The target is Ribonuclease H.

Target sequence: MSGALSEAGAGPRPVVIHTDGACSGNPGPGGWGAILKFGDTEKELKGGEAHTTNNRMELLAAISALEALTRPCTVDLYTDSQYVKNGIGSWIHNWKRNGWKTADKKPVKNVDLWQRLDAALKSHQVRWHWVKGHAGHDENERADQLARDGLTENRMKSRIG

Starting binder sequence: MKKMSKYRVKIELLDKNGEVSKELKPFDVRLPDDIYNYKNEPVIEQFIPPGIPVEYEITKIEE

Backbone model:
């Protein structure tokens, strides 16, 4: 017998999140996937857009996973995106200070998603882990498949317009 | 049956502020039409210095 609430009050058990993005062409149809693990429970998320970029899907995967959490959590978030890693580890500090502008005073690229990610991060203690894709981790491969599924399901959404 | 198409690849290296520091010379590759370009696909990875974030474009070209 395992209850979904077993160990709920045992301390700061992290939510482990694995994310991935995919894009066919770039820009082009894209998808994202995430797997959230907490104790014995897993949750799979996916989505996509008919015209997007890989970097946007990588961001959206992390954003969507964090937004799915309904309470403040300690999170171990795994991504293989150098773009996300450098944004979180370096770029975002200056962007928040300078109003999210480039040196030429234009909005930073993907500012909409970066601001959404920043907002989602405020509710949680997130520890970022950069991983190399295809390293044999089942969760990384599952997140990749979710991203590909999301891409396929959304490839043609805006064709009829 | 695998159908191949020609794709143009453009890669921009990003600096410590997330801005374009260098635009690499565009190049063309042939990929199967059922292949999706994922982040840092093997084709793109061989042209990117390790650990350097990029923006890139992969666009299908008519032949």

All structures and binding outcomes described here are computed predictions, not measurements.

## Mutant 1

With D15L and E55T, the binder is predicted to bind far less tightly than the starting design, which is retained. Originally, binder Asp15 makes a backbone hydrogen bond to target Trp91, while binder Glu55 hydrogen-bonds to target Asn55 and forms a salt bridge with target Lys109. The mutant cannot be placed reliably on the target. Threonine, short and neutral, cannot replace that salt bridge, although either change could be responsible.

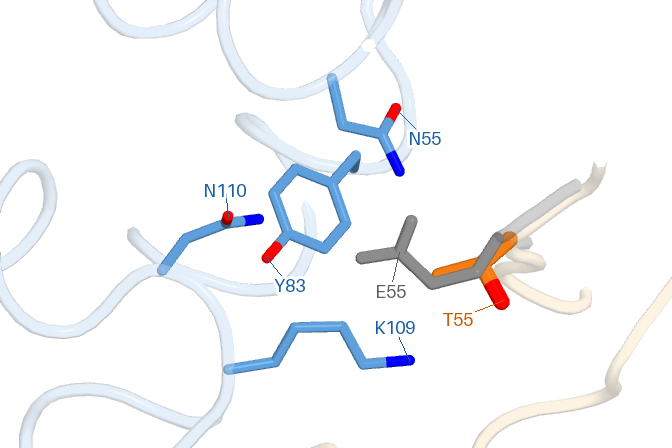
E55T, with the old side chain in gray, the new one in orange and target Asn55, Tyr83, Lys109 and Asn110 in blue. Throughout, dashed lines are the polar contacts of just the one model drawn; the text counts only contacts that most of the models share.

## Mutant 2

The N17F/E41K mutant outperforms the starting design in predicted binding. Binder Glu41, in helix 2, has no persistent target contact, whereas Lys41 forms salt bridges with target Glu58 and Asp80. Binder Asn40 also gains a hydrogen bond to the backbone of target Gly25. At binder loop position 17, phenylalanine gives up hydrogen bonds to target Asn94 and Trp95 and only grazes the surface. Charge complementarity is thus the likelier explanation, though neither change is isolated. Both are carried forward.

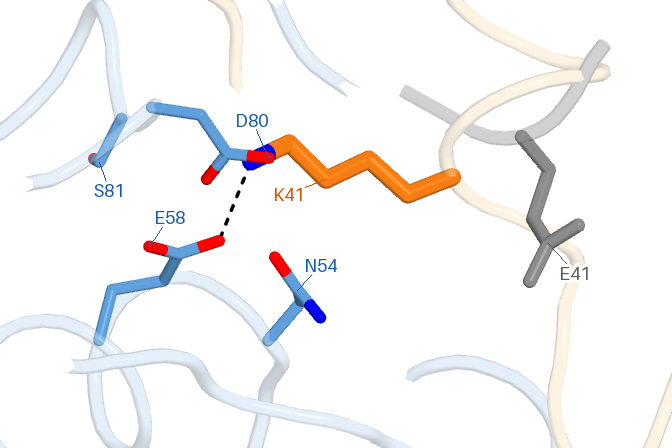
E41K beside target Asn54, Glu58, Asp80 and Ser81.

## Mutant 3

The predicted consequence of G18D and Y36M is greatly weakened binding relative to the best design so far. Binder Gly18 lies at the edge of target Trp91 and Trp95, and binder Tyr36, in helix 1, rests against target Gly25, their backbones hydrogen-bonded. The mutant's placement is uncertain. Aspartate may restrict the loop or sit poorly near aromatic rings, and methionine may not replace the flat tyrosine ring.

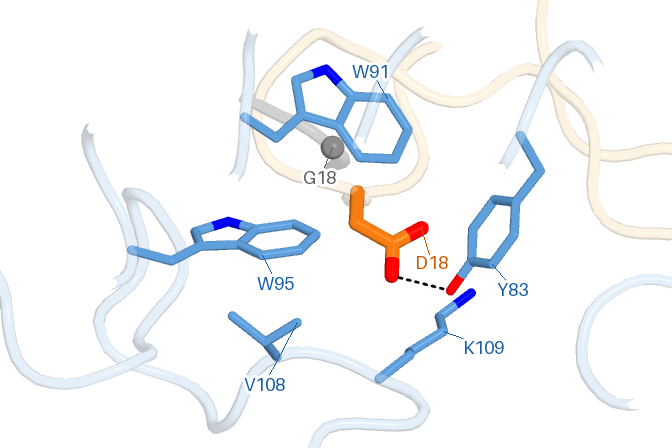
G18D near target Tyr83, Trp91, Trp95, Val108 and Lys109.

## Mutant 4

With L14V and D15F, the binder is expected to bind much less tightly than the best design so far. Binder Leu14, in strand 1, lies against target Tyr83 and Trp91, beside the backbone hydrogen bond from binder Asp15 to that tryptophan. No dependable complex emerges for the mutant. Valine may be too short to reach the rings, or phenylalanine may distort the adjoining loop.

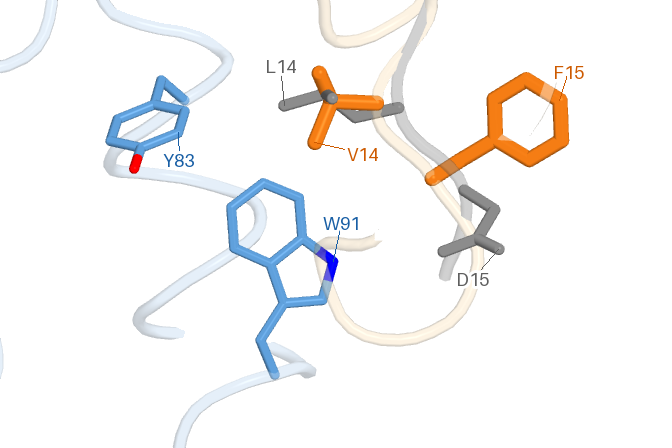
L14V and D15F with target Tyr83 and Trp91, the mutant superimposed on the earlier design's pose.

## Mutant 5

The V9L/I52S mutant's modelled binding roughly parallels that of the best design so far, and neither change is kept. Binder position 9, in strand 1, makes no lasting target contact with either side chain. Binder loop position 52 only brushes target Gln82, whether as isoleucine or serine, suggesting that a hydrophobic group adds little there.

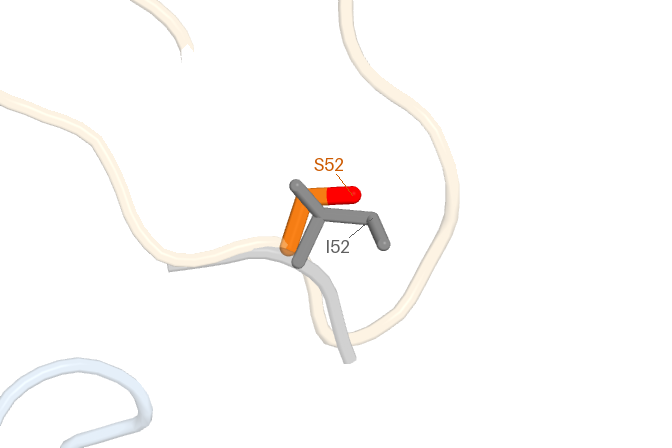
I52S, with no target residue near enough to be drawn.

## Mutant 6

The computed consequence of E19H and V54Y is much weaker binding than in the best design so far. In the binder loop, His19 touches target Thr102 and Ala103 but lacks the hydrogen bond that glutamate makes to the Ala103 backbone. Binder position 54, in strand 4, keeps its backbone hydrogen bond to target Asn55, while binder Asn40 loses its bond to target Gly25. The missing bonds may explain the decline, though the bulk of tyrosine could also contribute.

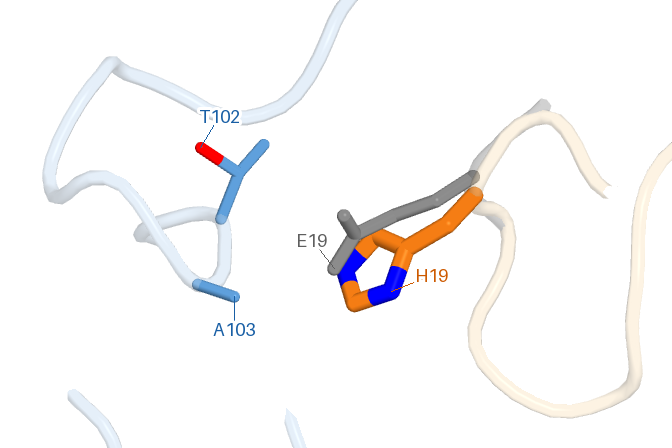
E19H beside target Thr102 and Ala103.

## Mutant 7

With F17N and Y36S, the binder is predicted to bind less tightly than the best design so far. Binder position 17 stays marginal to the interface. Binder Ser36 loses the packing and backbone hydrogen bond that tyrosine makes with target Gly25 and merely skims target Arg148. The aromatic side chain may therefore help position the backbone. A new salt bridge between binder Lys41 and target Asp20 apparently does not compensate.

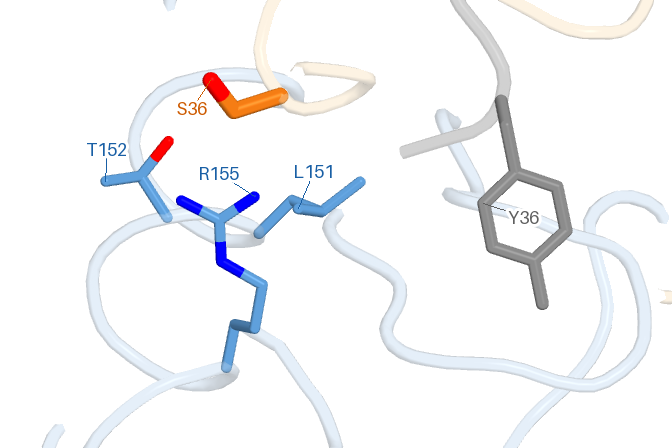
Y36S with target Leu151, Thr152 and Arg155, the old binder superimposed on the new pose.

## Mutant 8

The K41P/F47L mutant underperforms the best design so far in predicted binding. Both changes lie in binder helix 2, where position 47 has no consistent target contact before or after. Proline removes the salt bridges to target Glu58 and Asp80 and may reshape the nearby backbone. Binder Tyr36 and Asn37 lose their contacts with target Gly25 and Ser24, respectively, while binder Tyr38 settles against target Cys23 and Ser24, suggesting a shifted interface.

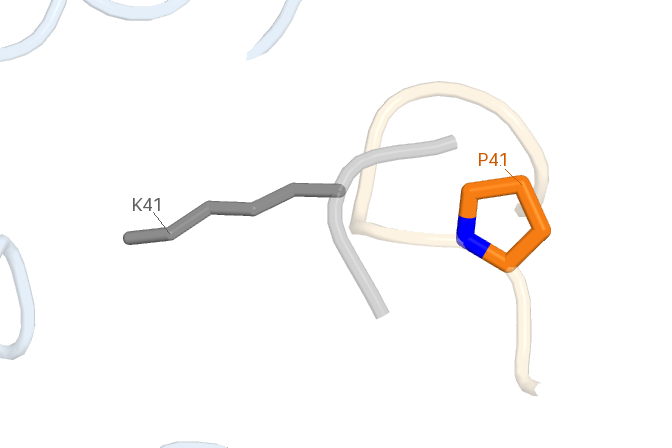
K41P, with the old binder superimposed on the new pose and no target residue close enough to show.

## Mutant 9

The expected consequence of F17L and I58V is roughly preserved binding, and the best design so far is unchanged. Binder Leu17, like phenylalanine, only grazes target Trp91, Asn94 and Trp95. In strand 4, binder Val58 loses isoleucine's packing against target Gly25 and Asn26 but keeps the backbone hydrogen bond to the latter. That bond may matter more than the packing, although a new contact between binder Lys41 and target Asn54 could mask a loss.

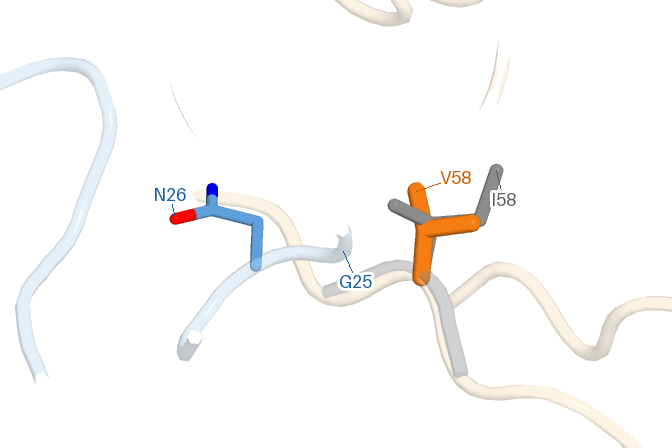
I58V beside target Gly25 and Asn26.

## Mutant 10

With N37G and P53L, the modelled binder holds the target far less tightly than the best design so far. Binder Asn37, in helix 1, hydrogen-bonds to target Ser24, and binder loop residue Pro53 nestles against target Gln82, Asn86 and Trp91. The mutant has no well-defined bound position. Glycine removes a polar side chain and may loosen the helix, while leucine gives up the rigidity of proline.

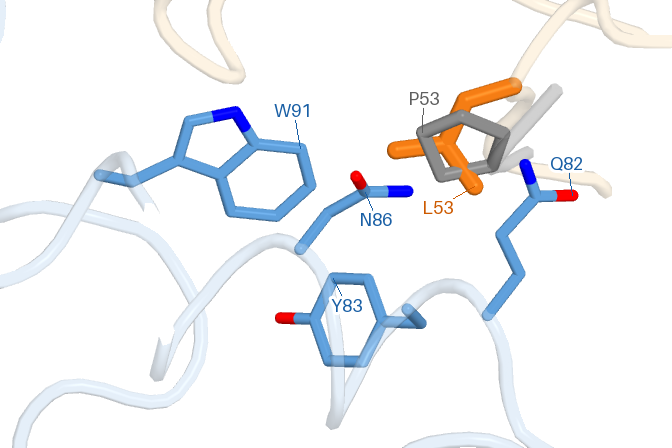
P53L among target Gln82, Tyr83, Asn86 and Trp91.

## Mutant 11

The D15A/Y38R mutant's computed binding falls far below that of the best design so far. Binder Tyr38, in helix 1, leans on target Arg148 and Leu151 and hydrogen-bonds to target Thr152. An arginine here could be repelled by target Arg148, while alanine at binder position 15 could unsettle the loop whose backbone bonds to target Trp91. Both explanations are tentative because the mutant cannot be positioned with confidence.

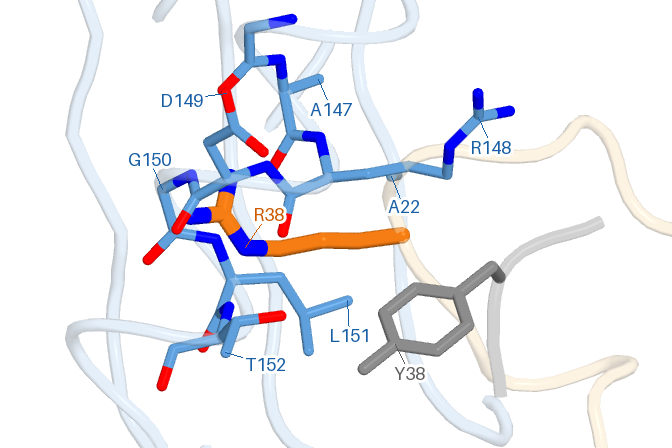
Y38R near target Ala22, Arg148, Leu151 and Thr152, the mutant superimposed on the earlier design's pose.

## Mutant 12

The predicted consequence of L31I and I35L is strengthened binding over the best design so far, and both changes are carried forward. Neither binder position 31, in strand 3, nor 35, in helix 1, keeps contact with the target before or after, so the contacts do not explain the gain. Exchanging these isomers moves a side-chain branch point and might adjust the binder's internal packing.

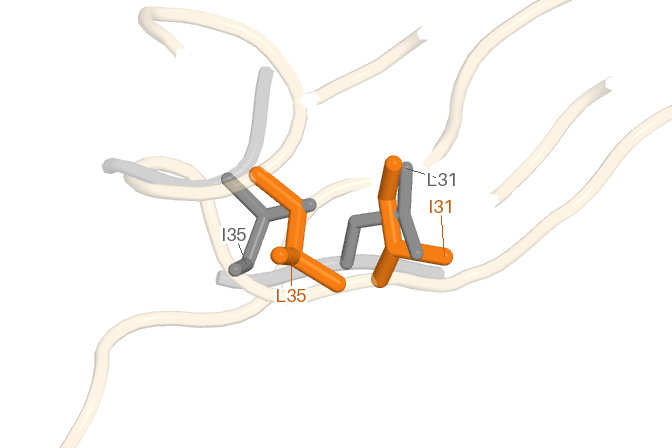
L31I and I35L, with no target residue near enough to appear.

## Mutant 13

With N40L and E45Y, the binder is expected to bind far less tightly than the best design so far. Binder Asn40, in helix 2, now hydrogen-bonds to the backbone of target Cys23 and Gly25. Leucine touches the latter, but its side chain cannot form these bonds. Binder Tyr45 gains contact with target Gln82, and binder Tyr36 with target Ser24. The added packing seems not to repay the lost hydrogen bonds, though E45Y may carry its own cost.

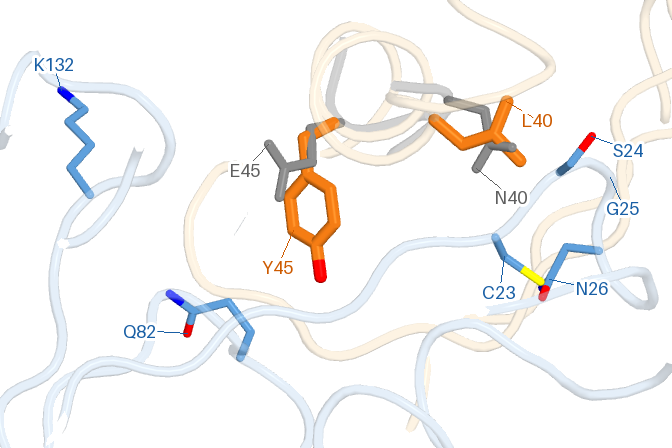
N40L and E45Y with target Cys23, Ser24, Gly25, Asn26, Gln82 and Lys132.

## Mutant 14

The F17N/N40T mutant greatly underperforms the best design so far in modelled binding. Binder Asn17 regains a backbone hydrogen bond to target Trp95, and binder Lys39 gains a salt bridge with target Asp20. Binder Thr40, however, rests on target Gly25 without asparagine's hydrogen bonds. Together with N40L, this suggests that the position needs the reach and geometry of the amide, although neither change is tested alone.

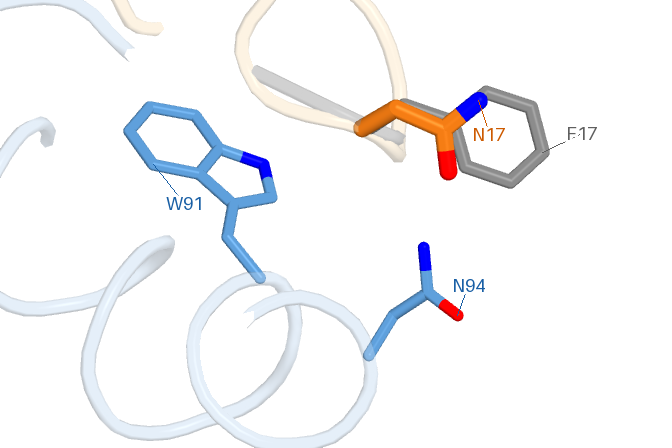
F17N beside target Trp91 and Asn94.

## Mutant 15

The computed consequence of N37Q and P53F is greatly weakened binding relative to the best design so far. No trustworthy arrangement of the complex is found. Glutamine lengthens the binder side chain that hydrogen-bonds to target Ser24, perhaps spoiling its geometry. Phenylalanine replaces the compact proline beside target Gln82, Asn86 and Trp91 and may crowd that site.

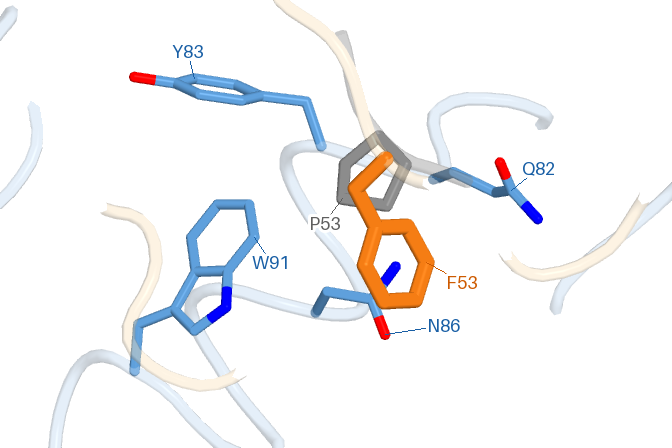
P53F among target Gln82, Tyr83, Asn86 and Trp91.

## Mutant 16

With P53T and I58Y, the binder is predicted to bind much less tightly than the best design so far. Its position on the target is again unresolved. Threonine is fairly small, so the replacements of binder Pro53 may share a loss of ring shape and backbone restraint more than an excess of bulk. Tyrosine could also disturb the packing of binder position 58 against target Gly25 and its backbone pairing with target Asn26.

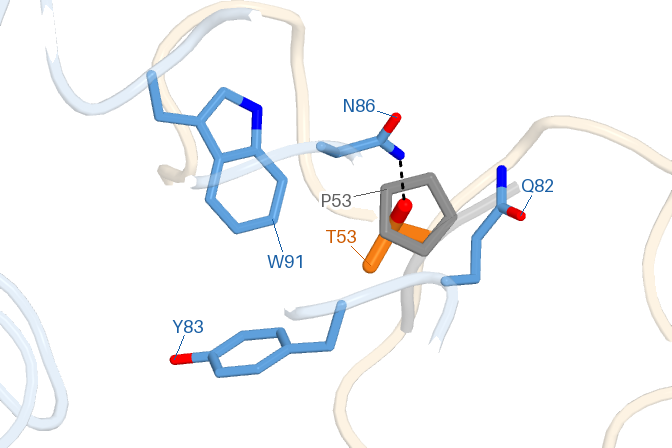
P53T among target Gln82, Tyr83, Asn86 and Trp91.

## Mutant 17

The F17N/E19D mutant's predicted binding falls far short of the best design so far. Binder Asp19 keeps the charge of glutamate but is one methylene shorter, losing the hydrogen bond to the backbone of target Ala103 and most contact with target Thr102. Binder Asn17 bonds through its backbone to target Trp95, and binder Lys39 pairs with target Asp20. Reach seems important at position 19, though the loss of phenylalanine may also count.

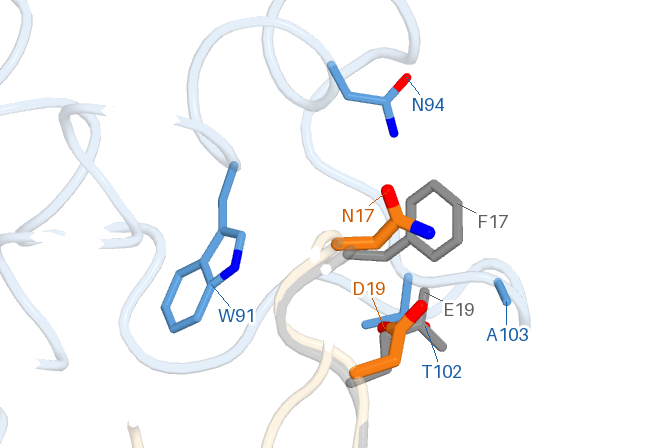
F17N and E19D with target Trp91, Asn94, Thr102 and Ala103.

## Mutant 18

The modelled consequence of G18N and P53F is much weaker binding than in the best design so far. Binder Asn18 presses against target Trp91, Trp95, Val108 and Lys109, hydrogen-bonding to the backbone of the last, while binder Phe53 keeps contact with target Asn86 and Trp91 but not Gln82. Binder Lys39 and Asn40 gain polar contacts with target Asp20 and Asn54, respectively. However, binder Leu14 leaves target Tyr83 and Trp91, binder Lys16 loses its backbone bond to target Ser90, and binder Glu19 approaches the like-charged target Asp104. The new contacts appear to displace more valuable ones.

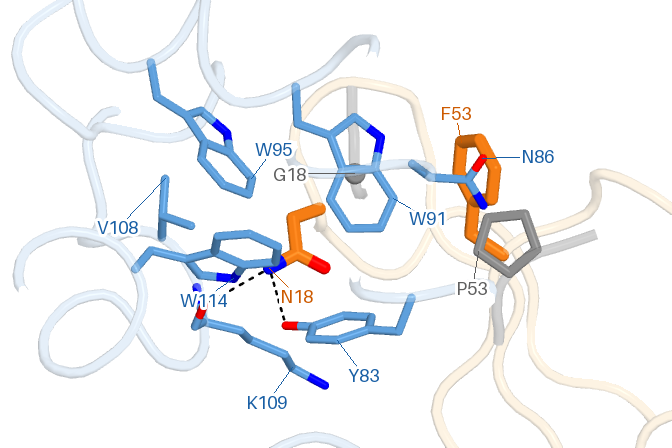
G18N and P53F with target Tyr83, Asn86, Trp91, Trp95, Val108, Lys109 and Trp114.

## Mutant 19

With F17D and Y56F, the binder is expected to bind far less tightly than the best design so far. Binder Phe56, in strand 4, keeps tyrosine's contacts with target Asn26 and Asn54. Binder Asp17 gains hydrogen bonds to target Asn94 and Trp95, and binder Lys39 a salt bridge with target Asp20. These contacts do not explain the decline, which might reflect the missing hydroxyl or the cost of placing a charge near the target's tryptophans.

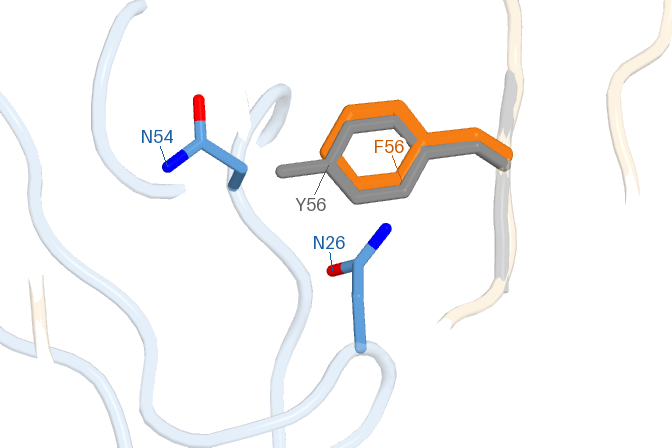
Y56F beside target Asn26 and Asn54.

## Final design

The best design overall is mutant 12, which carries N17F, L31I, I35L and E41K. It is predicted to bind far more tightly than the starting design, through a confidently modelled interface.

Final binder sequence: MKKMSKYRVKIELLDKFGEVSKELKPFDVRIPDDLYNYKNKPVIEQFIPPGIPVEYEITKIEE

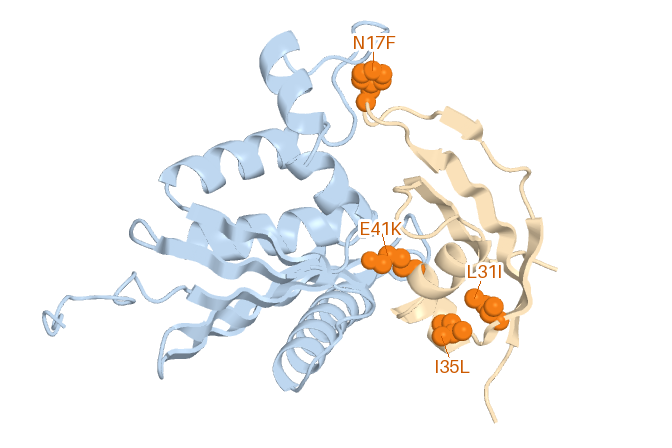
The final complex, with the target in pale blue, the binder in pale orange and side chains that differ from the start as orange spheres.

The predictions favor a binder that meets target Glu58 and Asp80 with a positive charge, Lys41, and fits the surface around target Trp91 with hydrophobic Leu14 and rigid Pro53. Along the target loop from Cys23 to Asn26, they favor short amides at binder positions 37 and 40, tyrosines at 36 and 56, and isoleucine or valine at 58. Binder Glu19 and Glu55 supply long acidic side chains for the backbone of target Ala103 and for target Lys109, respectively, while binder Tyr38 lays a ring against target Arg148. In the binder loop near the target's tryptophans, the preferred designs keep Asp15, Gly18 and a hydrophobic residue at 17.

Because the changes come in pairs, these preferences remain inferences. The predictions argue against replacing binder Pro53, shortening binder Leu14 or Glu19, putting proline at binder position 41, or trading hydrogen bonds to the target's backbone for extra packing.